The target is a bacterial peptidase M15A C-terminal domain-containing protein.

Target sequence: MDDWEYFTDEELYCPCCDGGEMKAAFMVRLVELRKALDFPFPISSGFRCKQHNANIGGVKNSYHLLGRAVDITLTHDQAYQVVAKAKEFGFFGVGVSQKGQNRFVHLDNRTQSAVTFFSY

Starting binder: EEFYDEPENGIVQRFTWDENGEVTALPEVTIYTADKEKFIQFLRPVLRDMLGASEETIERIIAATKAAFDEAEQ

Here is the predicted structure of the unmutated complex.
């Protein structure tokens, strides 16, 4: 089992095909961030295959398809803490969900020089 | 190939640094959203804690963002 500390295969991989692969460079930084903040990072979405991504309305060229993004279910205060540290840990794509009752923060390690902050 | 995750129906703002090291906001993609207030709520921690912007720059960017939101409501 290629466990990443703090994360299970079930939460990291595509629910429709039970497969996929998270990029190691991404996960190393995510584990570091999880350690630094010292609270749970429940993953609602990690790797997505193309079919699953399309089915849930994901964008065509999502970083989730590359295993370079996660959506983390967080409280309001936890989301602030994650957002504040995101760039330091190499996450230049940072999204916050404002639709309804489920808060989450999206992190991706895009290779662009600009930091992108967005809301769904 | 360009990869992204920002939605077509959301708020996106990009930040870079000018030649003096000051945080600069690139033009945002502004579309209707139910929760402009929550976006603003996160914007101060983003600018201050993640990006290291000065208080003057933070105030200017937040004010410009709010003005753009008001303009989009027409």
């Amino acid at each position: 089992m290629d466990d990443w500390e703090y994360f299970t295969d079930e939460e990291l991989y595509c629910p429709c095909c039970d497969g996929g692969e998270m990029k190691a460079a991404f996960m190393v930084r995510l584990v570091e961030l999880r350690k630094a903040l010292d609270f749970p990072f429940p993953i609602s979405s990690g790797f997505r295959c193309k079919q699953h991504n399309a089915n849930i309305g994901g964008v065509k060229n999502s970083y989730h398809l590359l295993g370079r993004a996660v959506d983390i279910t967080l409280t309001h205060d936890q989301a602030y803490q994650v957002v504040a540290k995101a760039k330091e840990f190499g996450f230049f794509g940072v999204g916050v969900s404002q639709k309804g009752q489920n808060r989450f923060v999206h992190l991706d390690n895009r290779t662009q020089s600009a930091v992108t902050f967005f809301s769904y | 190939e360009e990869f992204y995750d920002e939605p077509e129906n959301g708020i996106v703002q990009r930040f870079t640094w000018d030649e003096n090291g000051e945080v600069t906001a690139l033009p945002e993609v502004t579309i209707y959203t139910a929760d402009k207030e929550k976006f603003i709520q996160f914007l101060r921690p983003v600018l201050r804690d993640m990006l290291g912007a000065s208080e003057e720059t933070i105030e200017r960017i937040i004010a410009a963002t709010k003005a753009a939101f008001d303009e989009a409501e027409q």

All structures and changes in binding described here are computed predictions, not measurements.

F3Y+V12A+D35E+K36Y gives a predicted loss. Binder Tyr3 keeps the contacts of Phe3 with target Asn61, Tyr63 and Leu66, Glu35 reaches target Lys99, and position 36 still has no stable partner. Ala12 offers target Phe118 less nonpolar surface than valine does, a possible cause, though the contacts do not settle it.

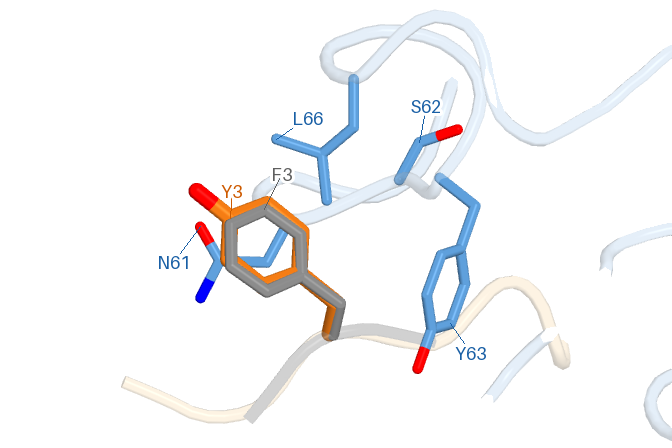
F3Y (old side chain gray, new orange) beside target Asn61, Tyr63 and Leu66 (blue). Only one of the repeated predictions is pictured each time, with dashes for its possible hydrogen bonds; the text counts only contacts that most of the models share.

F3N+F39L is far less likely to bind, by the model, which cannot place it reliably. In the parent, binder Phe3 lies against target Asn61, Tyr63 and Leu66, and binder Phe39 covers target Phe117, Phe118 and Ser119. Removing both rings plausibly loosens two separate patches.

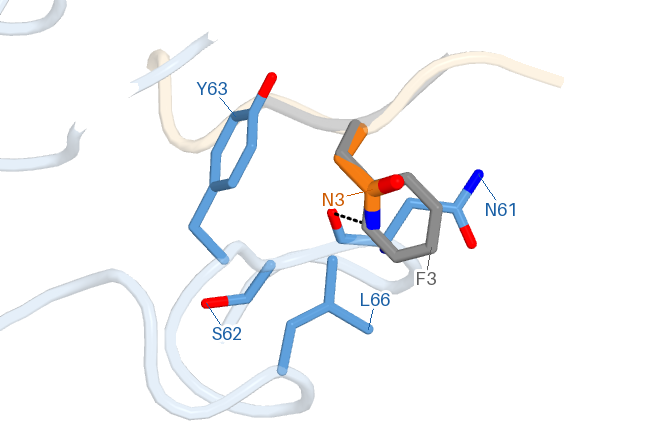
F3N with target Asn61, Tyr63 and Leu66.

I31N+F42M is predicted to bind more tightly and becomes the parent. On the binder's helix, Met42 retains contact with target Tyr80, Val83, Val96 and Phe117 but not Ala79, while its neighbor Leu43 now meets target Phe117. Flexible methionine may let the helix settle into this hydrophobic surface. Binder position 31 makes no lasting contact before or after, although an indirect contribution is possible.

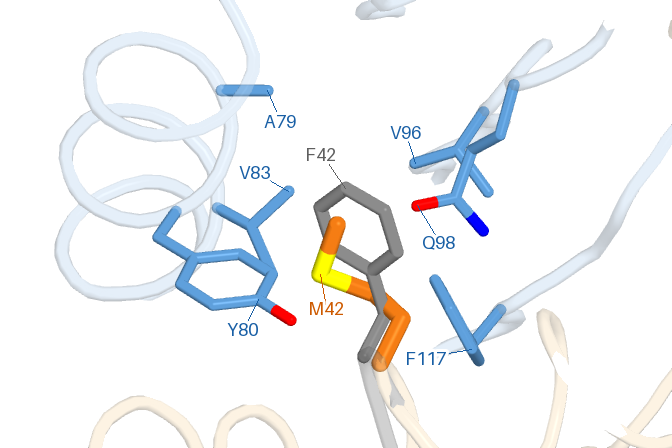
F42M among target Tyr80, Val83, Val96 and Phe117.

R14T+F15L brings a large predicted gain and is carried forward. Binder Arg14 hydrogen-bonds to target Thr116 but sits near the similarly charged target Arg110; threonine gives up the bond, removes the charge and suits a strand. Binder Leu15 preserves the backbone hydrogen bond to target Val115 and adds packing against it. Relieved repulsion and a closer fit may both contribute.

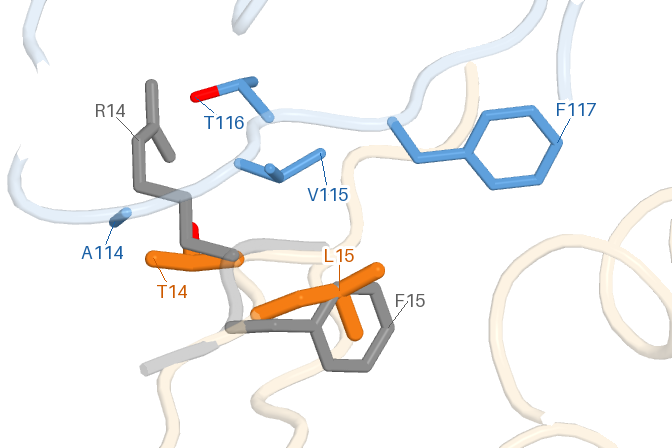
R14T+F15L opposite target Ala114 through Phe117.

I11V+Q41R leaves predicted binding essentially unchanged, and the parent is kept. Binder Val11 touches target Ser119 and pairs with its backbone just as isoleucine does, consistent with an exchange between β-branched residues. Binder position 41 only grazes target Tyr80 with either side chain.

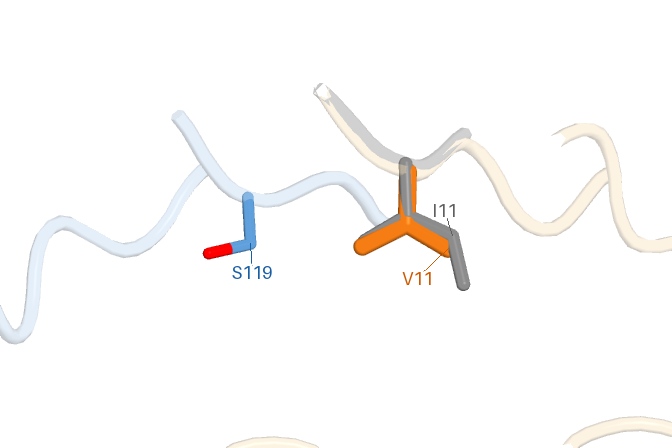
I11V next to target Ser119.

L15V+F39L is predicted to diminish binding sharply, and no dependable complex emerges. Both substitutions shrink binder side chains that lie on the target's strand, Leu15 at Val115 and Phe39 at Phe117 and Ser119. F39L has now twice accompanied such a result, which suggests that the ring matters without isolating its effect.

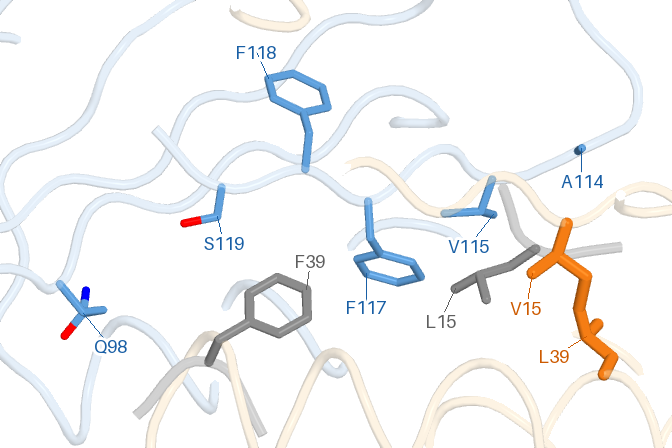
L15V+F39L with target Val115, Phe117 and Ser119.

With E1M+L15F+W17Q+L51E, the modelled interface deteriorates greatly. Binder Trp17 spans target Lys87, Phe92, Ala114 and Val115, and binder Leu51 leans on that same lysine; neither polar replacement holds a contact. Losing this nonpolar cover probably outweighs additions such as binder Met1 against target Asn61. Binder Phe15 keeps the contacts of leucine.

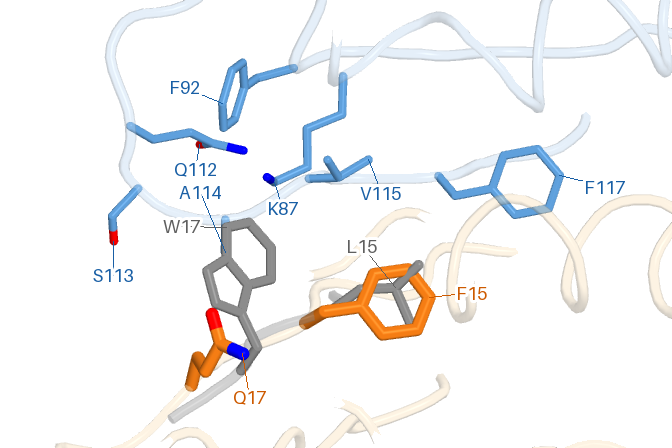
L15F+W17Q near target Lys87, Phe92, Ala114 and Val115.

Y4T+E6P is predicted to bind much more weakly. Binder Tyr4 rests on target Val59 and Asn61 and pairs with the Asn61 backbone, whereas threonine merely brushes Val59. Binder Pro6 still meets target Phe118 but cannot form the glutamate's salt bridge to target Arg110. Binder Glu2 also loses its hydrogen bond to target Asn61, suggesting a wider loosening of the loop.

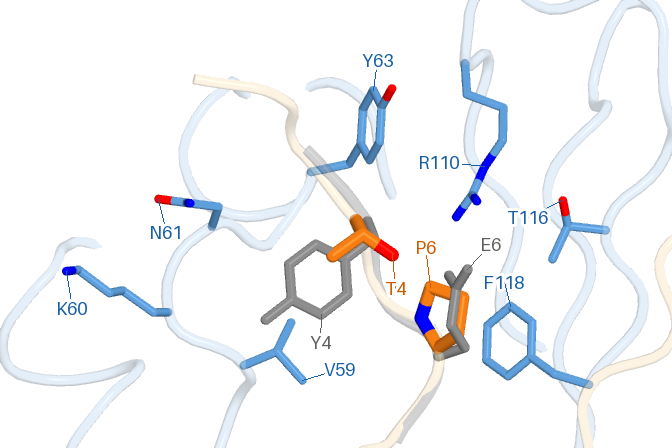
Y4T+E6P with target Val59, Asn61, Arg110 and Phe118.

E1Q+F3Y+T16S+L51I produces a large predicted loss. Contacts at binder positions 1 and 3 are unchanged, but Ser16 nearly leaves target Ala114, and position 51 shifts from target Lys87 to Val115. Binder Leu15 stops packing against target Val115, and binder Trp17 loses target Phe92 and Ala114. Serine, less strand-favoring than threonine, or the altered branching at 51 may unsettle this cluster.

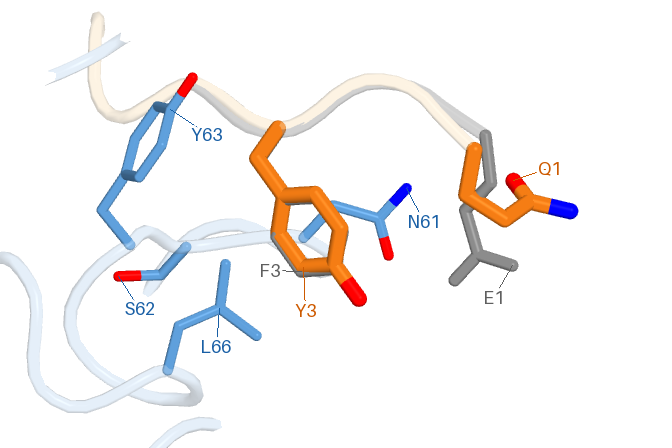
E1Q+F3Y beside target Asn61, Tyr63 and Leu66.

T14M+F39Y is less likely to bind, by the model. Binder Met14 gains packing against target Ala114, and binder Tyr39 stays on target Phe117 and Ser119, so the contacts do not explain the result. Giving up a β-branched strand residue is one possible cost.

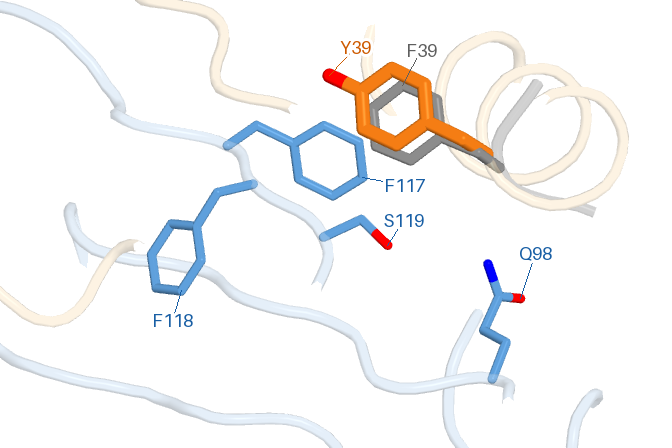
F39Y with target Phe117, Phe118 and Ser119.

D5E+I11R incurs a steep predicted loss and leaves the binder's placement uncertain. In the parent, Asp5 hydrogen-bonds to target Ser62 and the Tyr63 backbone while touching target His106, an arrangement that an extra methylene could disrupt. Arginine also replaces a hydrophobic strand residue opposite target Ser119, so either substitution could be responsible.

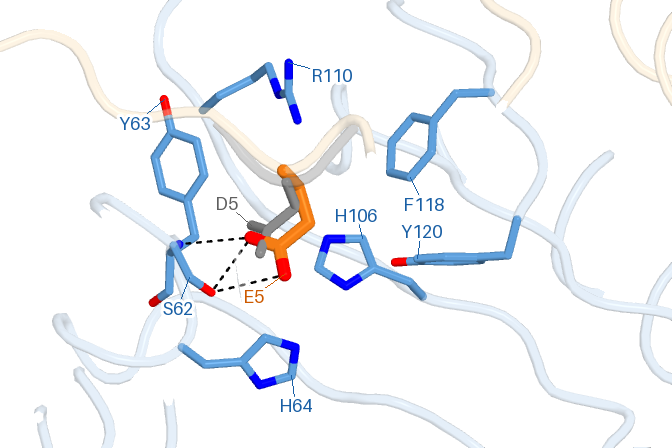
D5E among target Ser62, Tyr63 and His106.

P7E+Y32F is predicted to diminish binding greatly. Binder Pro7 nestles against target Phe118 and Tyr120, whereas glutamate only skims target Val59. Binder Tyr32 hydrogen-bonds to target Ser119 and touches both it and Tyr120; phenylalanine, lacking the hydroxyl, keeps none of this. Both losses plausibly matter, and binder Tyr4 and Trp17 shed some packing too.

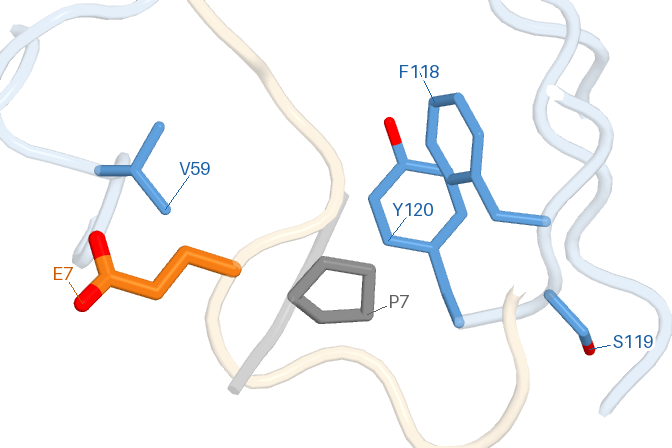
P7E with target Val59, Phe118 and Tyr120.

E1D+E6I+K38S+M50A is, by the model, much less likely to bind, with no well-defined bound arrangement. It removes the binder's Glu6 charge opposite target Arg110, shortens Lys38 beside target Gln98, and truncates Met50, which lies on target Ala84, Lys87 and Val115. Any relief of repulsion between binder Lys38 and target Arg103 appears insufficient to compensate.

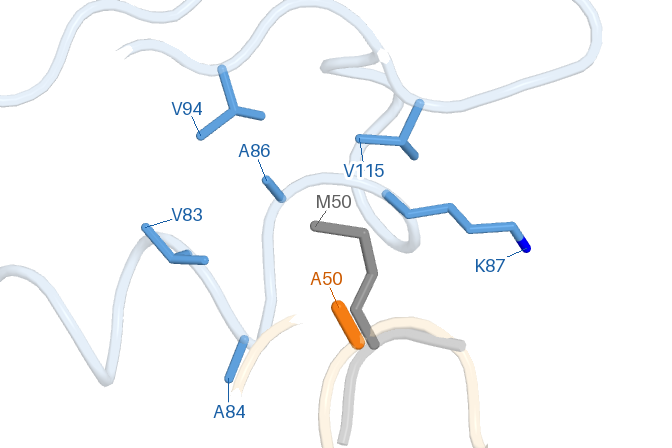
M50A near target Ala84, Lys87 and Val115.

P7F+T14Q+L15I+W17Y is predicted to bind far more weakly and cannot be positioned with confidence. The parent's Pro7, Leu15 and Trp17 all make packing contacts, so the result suggests that shape matters here as well as hydrophobicity. No single substitution can be blamed.

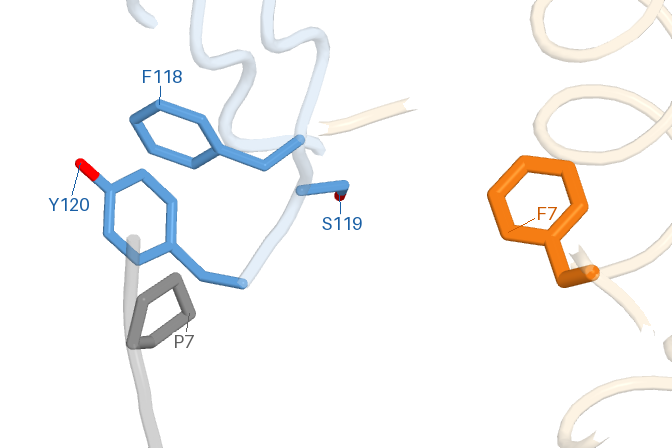
P7F, laid onto the parent's pose, with target Phe118, Ser119 and Tyr120.

F39Y+P45A makes little difference to predicted binding and is not adopted. Binder Tyr39 again preserves contact with target Phe117 and Ser119. Binder Ala45 largely loses the proline's packing against target Tyr80, while binder Gln41 gains a hydrogen bond to that tyrosine. Tyr39 thus seems tolerable, which points tentatively to T14M in the earlier T14M+F39Y loss.

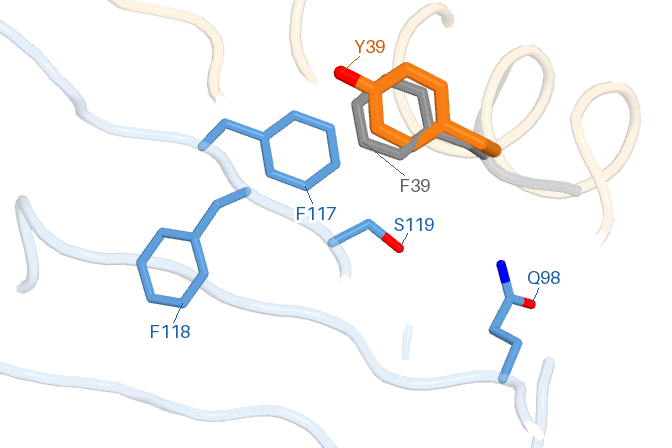
F39Y beside target Gln98, Phe117 and Ser119.

With F3Y+I11V+Q13V+Q41R the modelled interface improves, and this variant becomes the parent. The contacts offer no clear reason: binder Tyr3 and Val11 keep their partners, Arg41 stays peripheral, and Val13 retains backbone pairing with target Phe117 while losing packing against it. Because I11V+Q41R alone is neutral, the gain probably involves F3Y or Q13V. Valine's preference for strands is one plausible explanation.

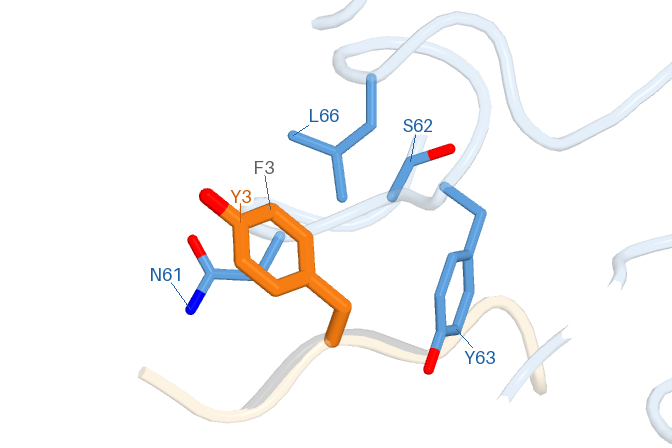
F3Y with target Asn61, Ser62, Tyr63 and Leu66.

Y3K+V12Q causes a large predicted loss. Binder Lys3 only just reaches target Asn61 and abandons Tyr63 and Leu66. Binder Glu2 and Tyr4 lose their hydrogen bonds to target Asn61, and Tyr4 moves from target Val59 to Tyr63 and Arg110. Since binder Gln12 keeps target Phe118 and adds Thr116, the missing ring at position 3 seems the likelier cause, though it is not tested alone.

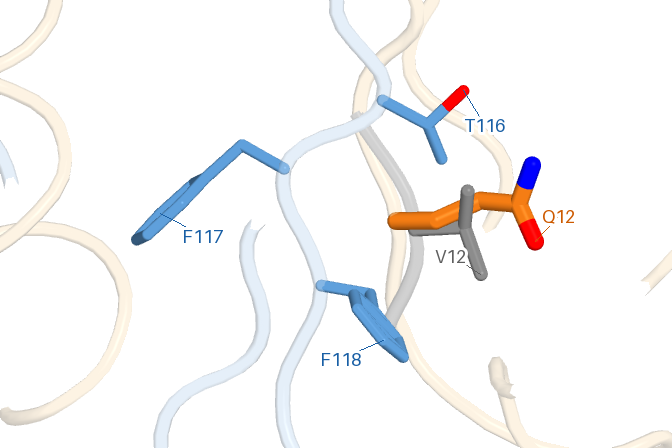
V12Q opposite target Thr116, Phe117 and Phe118.

The best design carries F3Y+I11V+Q13V+R14T+F15L+I31N+Q41R+F42M and is predicted to bind much more tightly than the starting binder.

Final binder: EEYYDEPENGVVVTLTWDENGEVTALPEVTNYTADKEKFIRMLRPVLRDMLGASEETIERIIAATKAAFDEAEQ

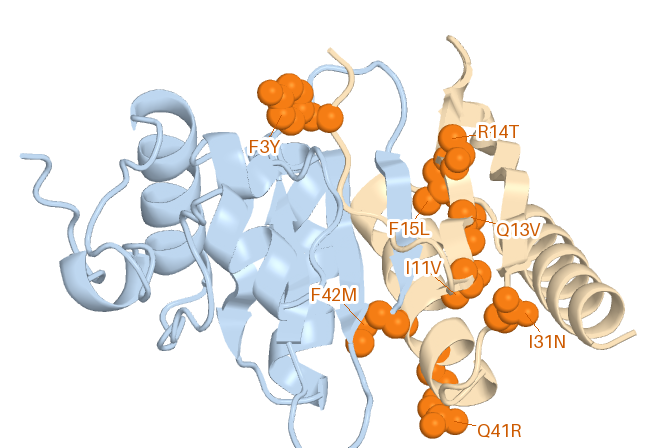
The final complex, with the target pale blue, the binder pale orange and side chains that differ from the start as orange spheres.

The predictions favor a binder strand that pairs with the backbone of target Val115, Phe117 and Ser119, using β-branched residues at positions 11 to 14 and 16 and leucine at 15, with no positive charge at 14 near target Arg110. Beside it they favor hydrophobic cover: the binder's Trp17, Met50 and Leu51 around target Lys87, an aromatic ring at 39 over target Phe117, and methionine at 42 against target Tyr80 and Val83. In the binder's loops they favor aromatic residues at 3 and 4 around target Asn61, short Asp5 at target Ser62, acidic Glu6 opposite target Arg110, and Pro7 and Tyr32 against target Tyr120.

Since the substitutions come in groups, these preferences are inferences. The variants that fare worst in the model remove the rings at binder positions 3, 4 or 39, shrink, reshape or add polarity to the cluster around binder Trp17, or disturb the loop contacts at 5 to 7 and 32.